Mutating a helical minibinder against a Nocardia alba PRC-barrel domain protein

The site on this PRC-barrel domain protein from Nocardia alba posed a problem of mixed chemistry. Leucine, isoleucine, alanine and proline lay among arginines and carboxylates, so a binder had to cover nonpolar surface while accommodating charges of both signs. All structures and binding effects described here were computed, and none was measured.

Target: MVPGRIQIRNRSRSDFEFDSRSLAFTTTTLSAGTVIPMKPPAIGYLRRDISGVAQSWDETQIRSLAERLGYRFTKTVVFSDRTADPIGRLLDVVITTEAAAIVTPSLTHLGTDLPHRIVAACDIITVTPEFTHTRTLPAMPA

Starting binder: SAERRDRALADVYFLLAEIRRFVRRNRPSRREKRELRRMVLREFRKAARKLGRREARRERRRVRRYLRVILRAR

Backbone model:
Amino acid sequence: MVPGRIQIRNRSRSDFEFDSRSLAFTTTTLSAGTVIPMKPPAIGYLRRDISGVAQSWDETQIRSLAERLGYRFTKTVVFSDRTADPIGRLLDVVITTEAAAIVTPSLTHLGTDLPHRIVAACDIITVTPEFTHTRTLPAMPA
Amino acid sequence: SAERRDRALADVYFLLAEIRRFVRRNRPSRREKRELRRMVLREFRKAARKLGRREARRERRRVRRYLRVILRAR
């Protein structure tokens, strides 16, 4: 485990430094004039077996919340209780769409605990309660 | 445990997300792309020590697929 940083070396061309626990990605290339997209992308996520008759409402609410918070809403991912590998498949979408956030009706759609892999990759935003679980890495065990 | 394994992989997915944003914002050179790939795979090897052998093989294939997608972006 890297105890605070990974330093690629004191070279003039590419000094990459990544520290998985400081949540920093430090290089000379990262400090250069970054081209910023207009709006960060977000995806919606729900389980239709949980939304039930409220699915259309839930889809409307997650899009509306994403847009109100300044995201470019790209699509809603809909799984069921029969979906195989739901966390892996959701990660596929997060990575390929470059999603900065997942917007979901409530945390129950993601299961009993927030998967560390998902929270490490993007924010999770709930409608009920309206709240943002900021992207983070879990604390190191003592 | 499942919690411990999920936590171990979190570093890898955090790094993949950072690299995806970096590549889209900046057009890294082939050398920089290779270095980014090495960073991810090094982080994966640390996480893999906490996975079962079959799980590690599956996750490695998944991570390598993500690297191909991310590093081909233009």
């Amino acid at each position: 485990m890297v105890p605070g940083r990974i330093q690629i070396r004191n070279r003039s061309r590419s000094d990459f430094e990544f520290d998985s626990r400081s949540l920093a990605f430090t290089t000379t290339t990262l400090s250069a004039g970054t081209v910023i997209p207009m709006k960060p992308p977000a995806i919606g996520y729900l389980r239709r077996d949980i939304s039930g008759v409220a699915q259309s409402w839930d889809e409307t609410q997650i899009r509306s919340l994403a847009e109100r918070l300044g995201y470019r809403f790209t699509k809603t991912v809909v799984f069921s209780d029969r979906t195989a590998d739901p966390i892996g498949r959701l990660l596929d979408v997060v990575i390929t769409t470059e999603a900065a956030a997942i917007v979901t009706p409530s945390l129950t759609h993601l299961g009993t605990d927030l998967p560390h892999r998902i929270v490490a990759a993007c924010d999770i935003i709930t409608v009920t309660p309206e709240f943002t679980h900021t992207r983070t890495l879990p604390a190191m065990p003592a | 445990s499942a919690e411990r394994r999920d936590r171990a992989l979190a570093d890898v997915y955090f790094l993949l997300a950072e690299i995806r944003r970096f590549v889209r914002r900046n057009r890294p050179s082939r050398r920089e792309k290779r270095e980014l790939r090495r960073m991810v795979l090094r982080e994966f090897r640390k996480a893999a020590r906490k996975l079962g052998r079959r799980e590690a093989r599956r996750e490695r294939r998944r991570v390598r697929r993500y690297l191909r997608v991310i590093l081909r972006a233009r």

The 74-residue binder met the target mainly through helices 1 and 3. Each variant was made from the best design so far, called the reference, and compared with it.

1. E18M, in helix 1, was predicted to be severely harmful. Binder E18 had lain against target R135 and formed a salt bridge with it, whereas the variant had no reliable bound position. Methionine offered similar reach without charge, suggesting that the carboxylate mattered, particularly with binder R21 also near R135.

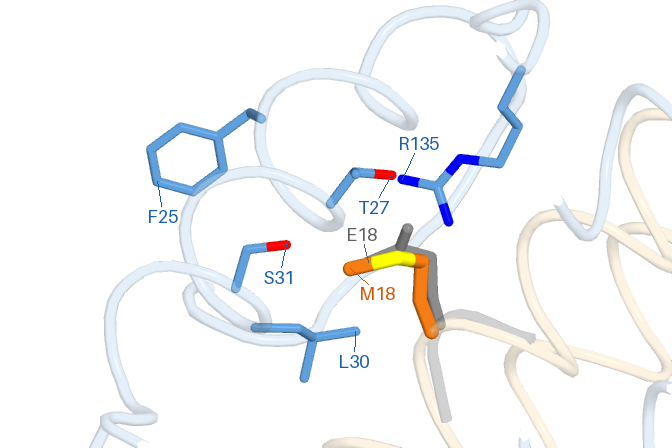
E18M near target R135, with the old side chain gray, the new one orange and target residues blue. In every panel, a dashed line is a polar contact in that particular model; the discussion ignores those that don't recur across predictions.

2. F14L in helix 1 with I70V in helix 3 was predicted to be harmless, leaving the reference unchanged. Binder F14 had covered target A120, R135 and L137; leucine met T136 and P138 instead. Valine gave up the isoleucine's contact with target I95. The binder shifted, and new helix 2 packing on target I6 and I8 may have offset the losses.

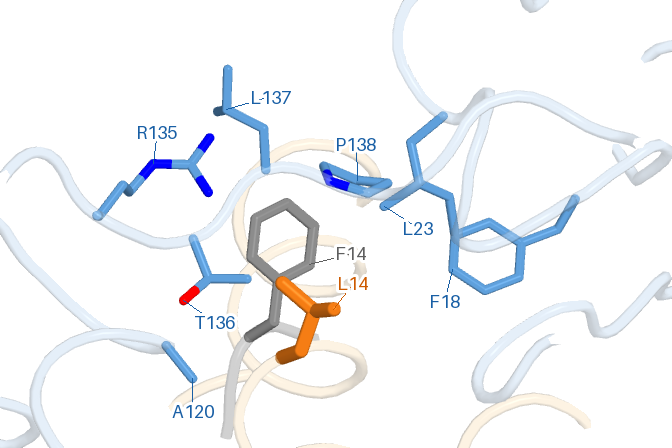
F14L with target A120, R135, T136, L137 and P138.

3. The prediction for L16K in helix 1 with M39H in helix 2 was very harmful. Binder L16 had no consistent target contact, M39 had rested on target F18, and no convincing complex remained. Lysine might have disturbed the binder's own packing, or histidine might have suited the aromatic patch poorly.

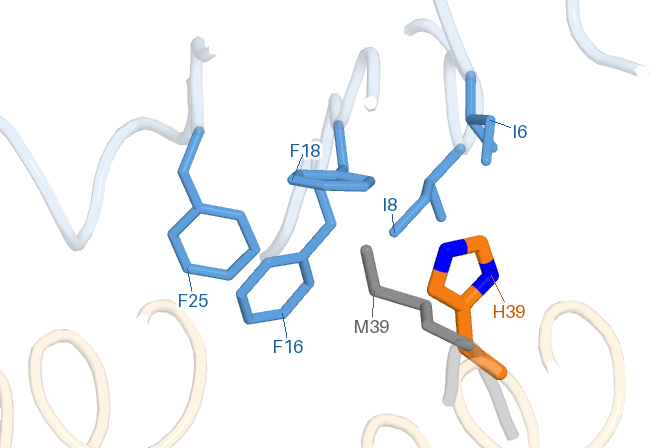
M39H, laid onto the earlier design's pose, near target F16, F18 and F25.

4. R25I in helix 1 plus M39F was predicted to be harmful. Binder R25 had only grazed target V35, and isoleucine found no lasting partner. Phenylalanine kept the methionine's contact with target F18, although the binder moved. These contacts did not explain the decline.

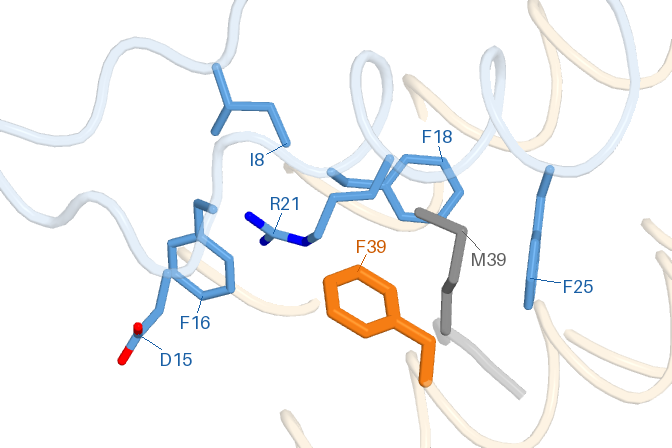
M39F with target F16, F18 and F25.

5. Together, Y13D and F14E in helix 1 were predicted to be highly harmful. Binder Y13 had lain on target L91 and R117, and F14 on A120, R135 and L137. With both rings gone, the binder could not be placed reliably. Despite the nearby arginines, carboxylates were probably poor substitutes for broad nonpolar faces.

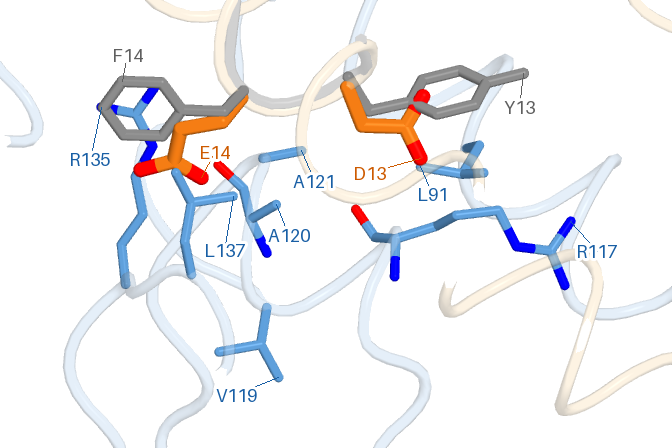
Y13D and F14E, laid onto the earlier design's pose, near target L91, R117, A120, R135 and L137.

6. R7Y with R24K, both in helix 1, came out as harmful in the prediction. Tyrosine touched more of the target's 138–141 loop, but lacked the arginine's hydrogen bond to the backbone of target A139. Lysine preserved the salt bridge to target E98. The lost bond or the accompanying shift may have outweighed the wider packing, though neither mutation was tested alone.

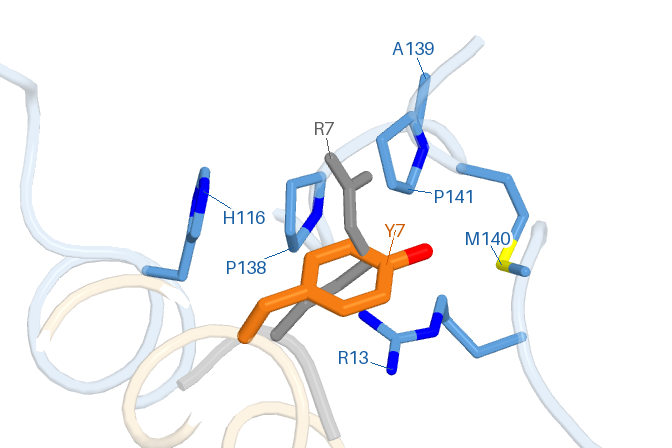
R7Y with target H116 and P138 through P141.

7. R42W, in helix 2, was predicted to be harmless but brought no gain. The binder shifted, yet neither side chain held a consistent target contact, so the indole apparently had nothing to cover.

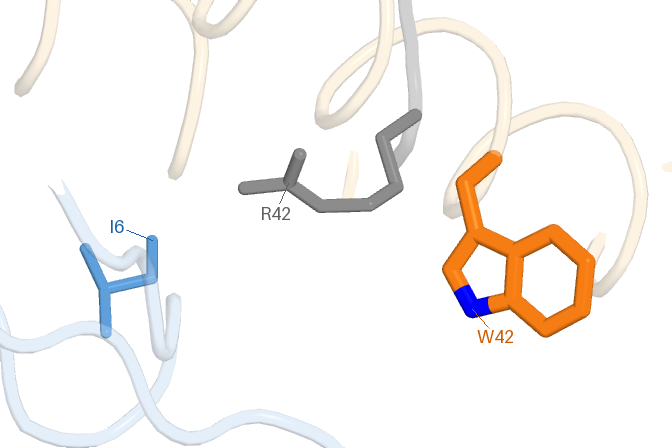
R42W near target I6.

8. For R62T, in helix 3, the predicted effect was strongly harmful. Binder R62 had formed a salt bridge with target D85 while sitting near the like charge of target R117. The variant had no dependable docking geometry, suggesting that the attraction had been worth more than the repulsion cost.

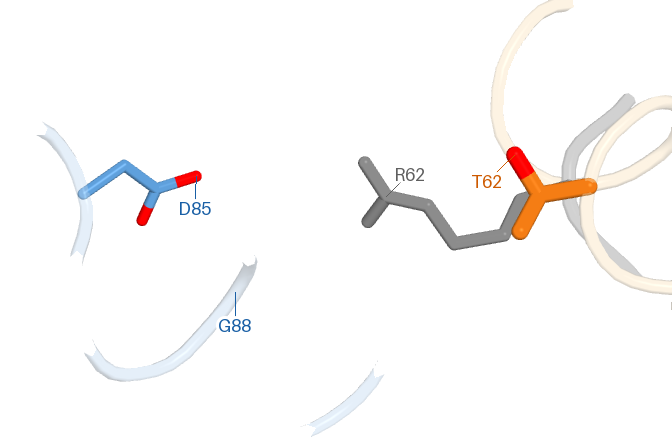
R62T near target D85 and G88.

9. D6N combined with A17D, both in helix 1, was predicted to be severely harmful. Binder D6 had paired with target R117 and hydrogen-bonded to the backbone of H116 and R117, while binder A17 had sat against target A121. No credible complex survived. Neutralizing the aspartate or pressing a new charge against alanine could each have been responsible.

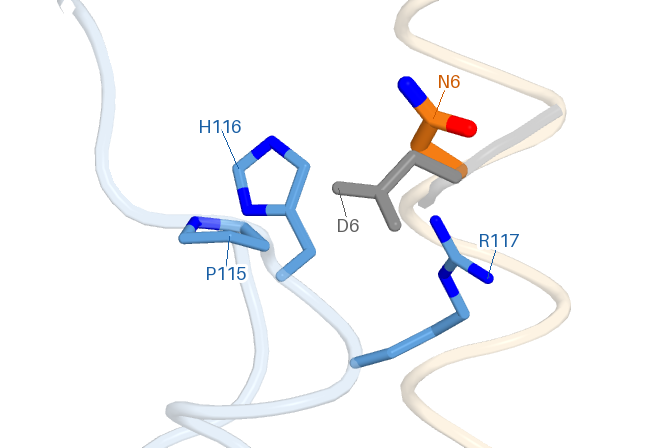
D6N, laid onto the earlier design's pose, near target P115, H116 and R117.

10. R25N with the helix 3 mutation R65N was harmless by prediction, and the reference stayed. Binder position 25 merely brushed target T34 instead of V35, and position 65 lost its salt bridge to target D92. That bridge appeared dispensable, although a new hydrogen bond from binder R20 to the target A99 backbone may have compensated.

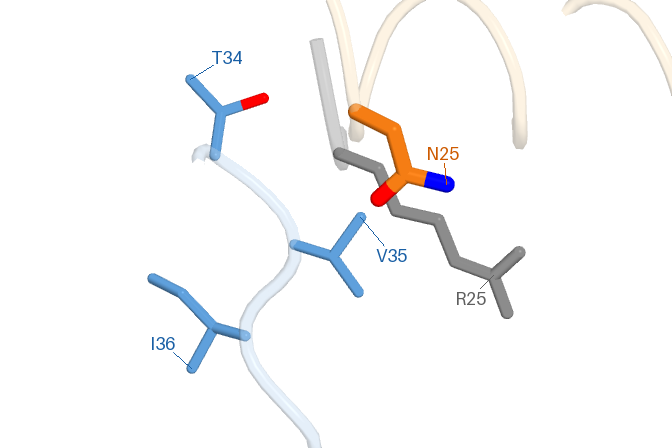
R25N near target T34, V35 and I36.

11. F14E paired with N26H, in helix 1, was predicted to be very harmful. Binder N26 had no regular partner, whereas F14 had covered the patch around target L137. As in variant 5, no reliable complex emerged, making the shared glutamate the likelier cause.

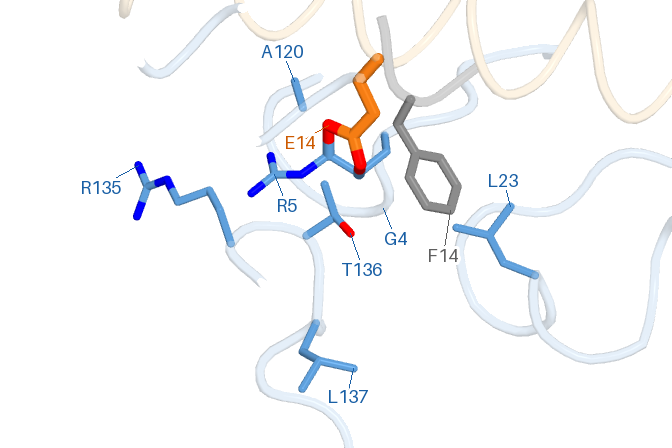
F14E with target A120, R135 and L137.

12. R62N was predicted to be harmful. The binder still docked, in a shifted position, but asparagine made no lasting contact and the bridge to target D85 disappeared. Together with R62T, this suggested that short, neutral side chains could not replace arginine's reach and charge.

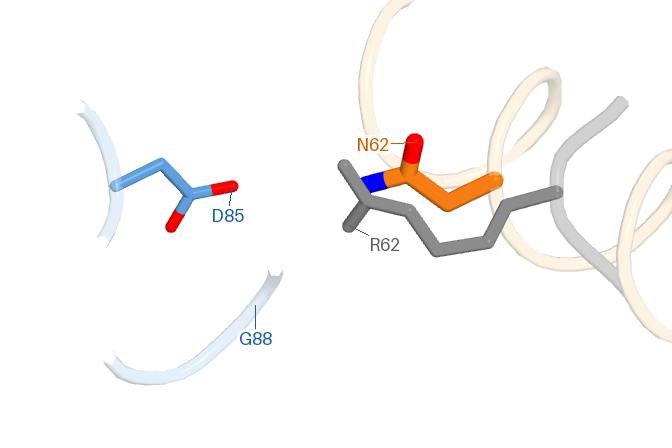
R62N near target D85 and G88.

13. Although conservative, Y13W was predicted to be highly harmful. Tyrosine had fitted against target L91 and R117, while tryptophan left the binder without a trustworthy placement. Aromatic character alone seemed insufficient; the indole may have been too bulky, or the wrong shape.

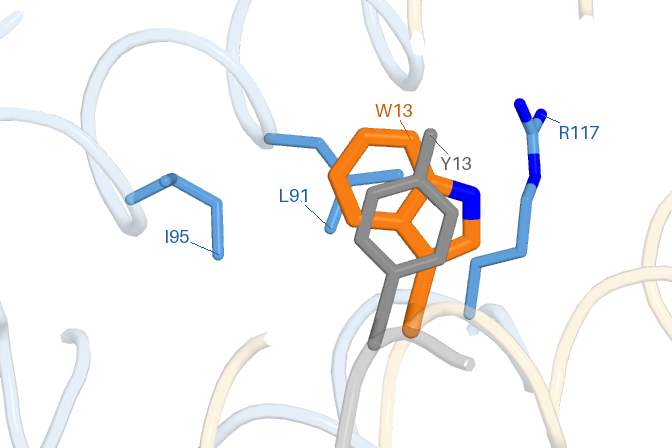
Y13W with target L91, I95 and R117.

14. The prediction rated N26Y harmless, with no advance on the reference. Tyrosine reached target L30, where asparagine had made no consistent contact, and the binder shifted. This peripheral packing apparently added little.

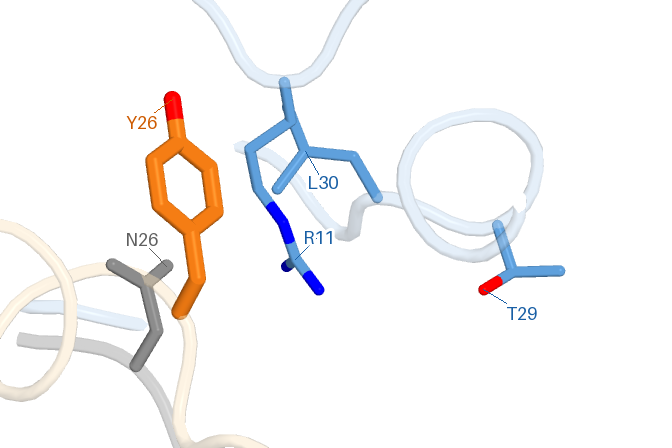
N26Y with target R11, T29 and L30.

15. R65K was likewise predicted to be harmless and was not retained. Lysine kept the positive charge and the salt bridge with target D92, so the guanidinium group did not seem necessary.

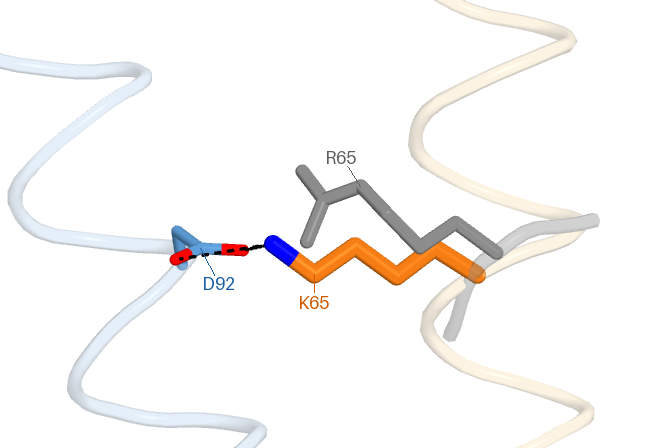
R65K with target D92.

16. Y66H, in helix 3, was predicted to be strongly helpful and became the reference. Like tyrosine, histidine hydrogen-bonded to target D92 and packed against D92 and I95. The differences appeared elsewhere as the binder moved: its D11 and F14 reached target P138, and its R21 bonded to the target A99 backbone. Binder R7 left target P141, and E18 lost its packing on target R135. The smaller ring may have let helix 1 seat better while preserving the local interactions.

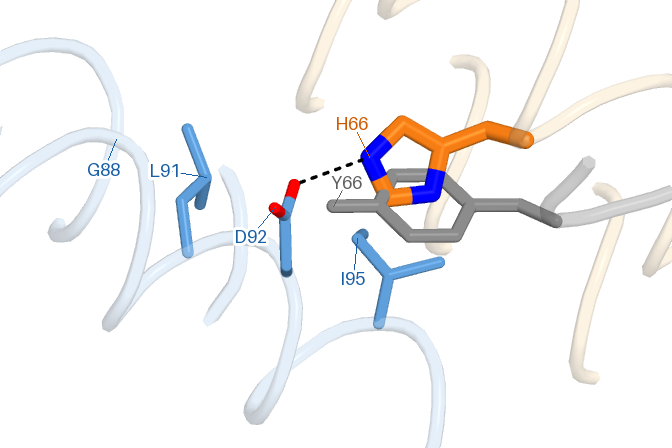
Y66H with target G88, L91, D92 and I95.

17. N26E, made on the new reference, was predicted to be harmless and was not kept. Neither side chain engaged the target consistently, and a new contact between binder M39 and target D19 brought no evident benefit.

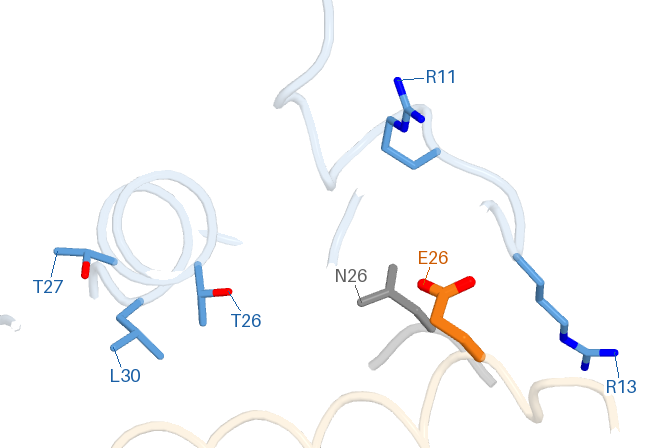
N26E near target R11, R13, T27 and L30.

18. R20L in helix 1 with N26Q was predicted to be harmful. Binder R20 had bridged to target E98 and hydrogen-bonded to the T96 backbone; leucine offered only packing on I95 and E98. Glutamine remained unengaged. Given the tolerance seen at binder position 26, losing the arginine's polar interactions was the more plausible cause.

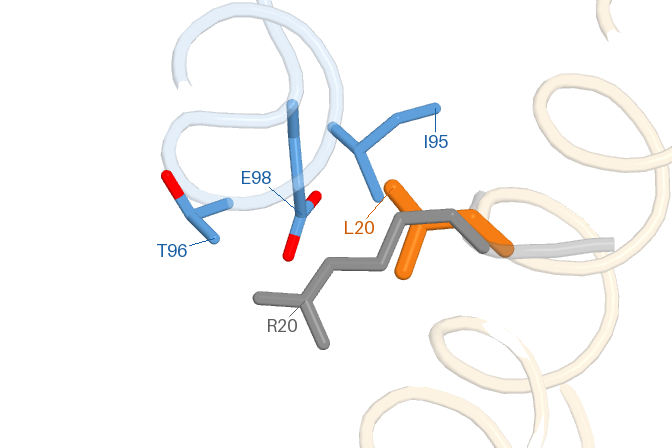
R20L with target I95, T96 and E98.

19. D11P together with A17V, both in helix 1, was predicted to be helpful and became the reference. Proline packed on target L137, whereas aspartate had touched P138. Valine retained the contact with target A121 and also reached R135. As the binder shifted, its R20 lost the salt bridge to target E98 and moved its hydrogen bond from the T96 backbone to that of I95. Added nonpolar contact may have explained the gain, but neither mutation could be credited alone, and proline usually strains a helix.

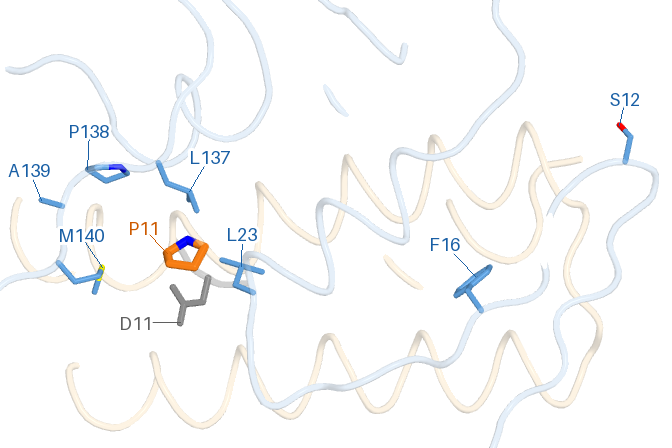
D11P with target L137, P138, A139 and M140.

The best design overall carried D11P, A17V and Y66H. It had a confidently modelled interface and was predicted to be a large improvement on the start.

Final binder: SAERRDRALAPVYFLLVEIRRFVRRNRPSRREKRELRRMVLREFRKAARKLGRREARRERRRVRRHLRVILRAR

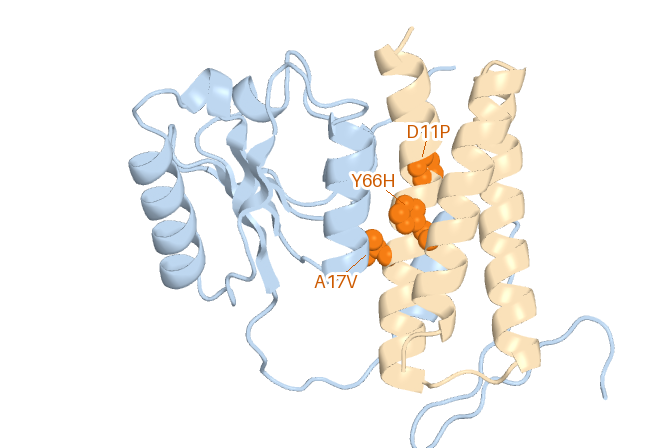
The final complex, with the target pale blue, the binder pale orange and side chains differing from the start as orange spheres.

For this target, the predictions favored a nonpolar centre on binder helix 1: tyrosine at 13 against target L91 and R117, and phenylalanine at 14 near target L137, with leucine tolerated in one paired variant. Proline at binder 11 and valine at 17 were favored as a pair. Around this centre, the clearest preferences were binder E18 facing target R135, binder R62 reaching target D85, and a compact, hydrogen-bonding histidine at 66 beside target D92 and I95. Paired variants gave weaker support for keeping binder D6 at target R117, and binder R7 and R20 within reach of the target. Binder positions 26, 42 and 65 appeared permissive. The predictions argued against acidic replacements in the nonpolar centre, tryptophan at 13, and removing the charge at 18 or 62.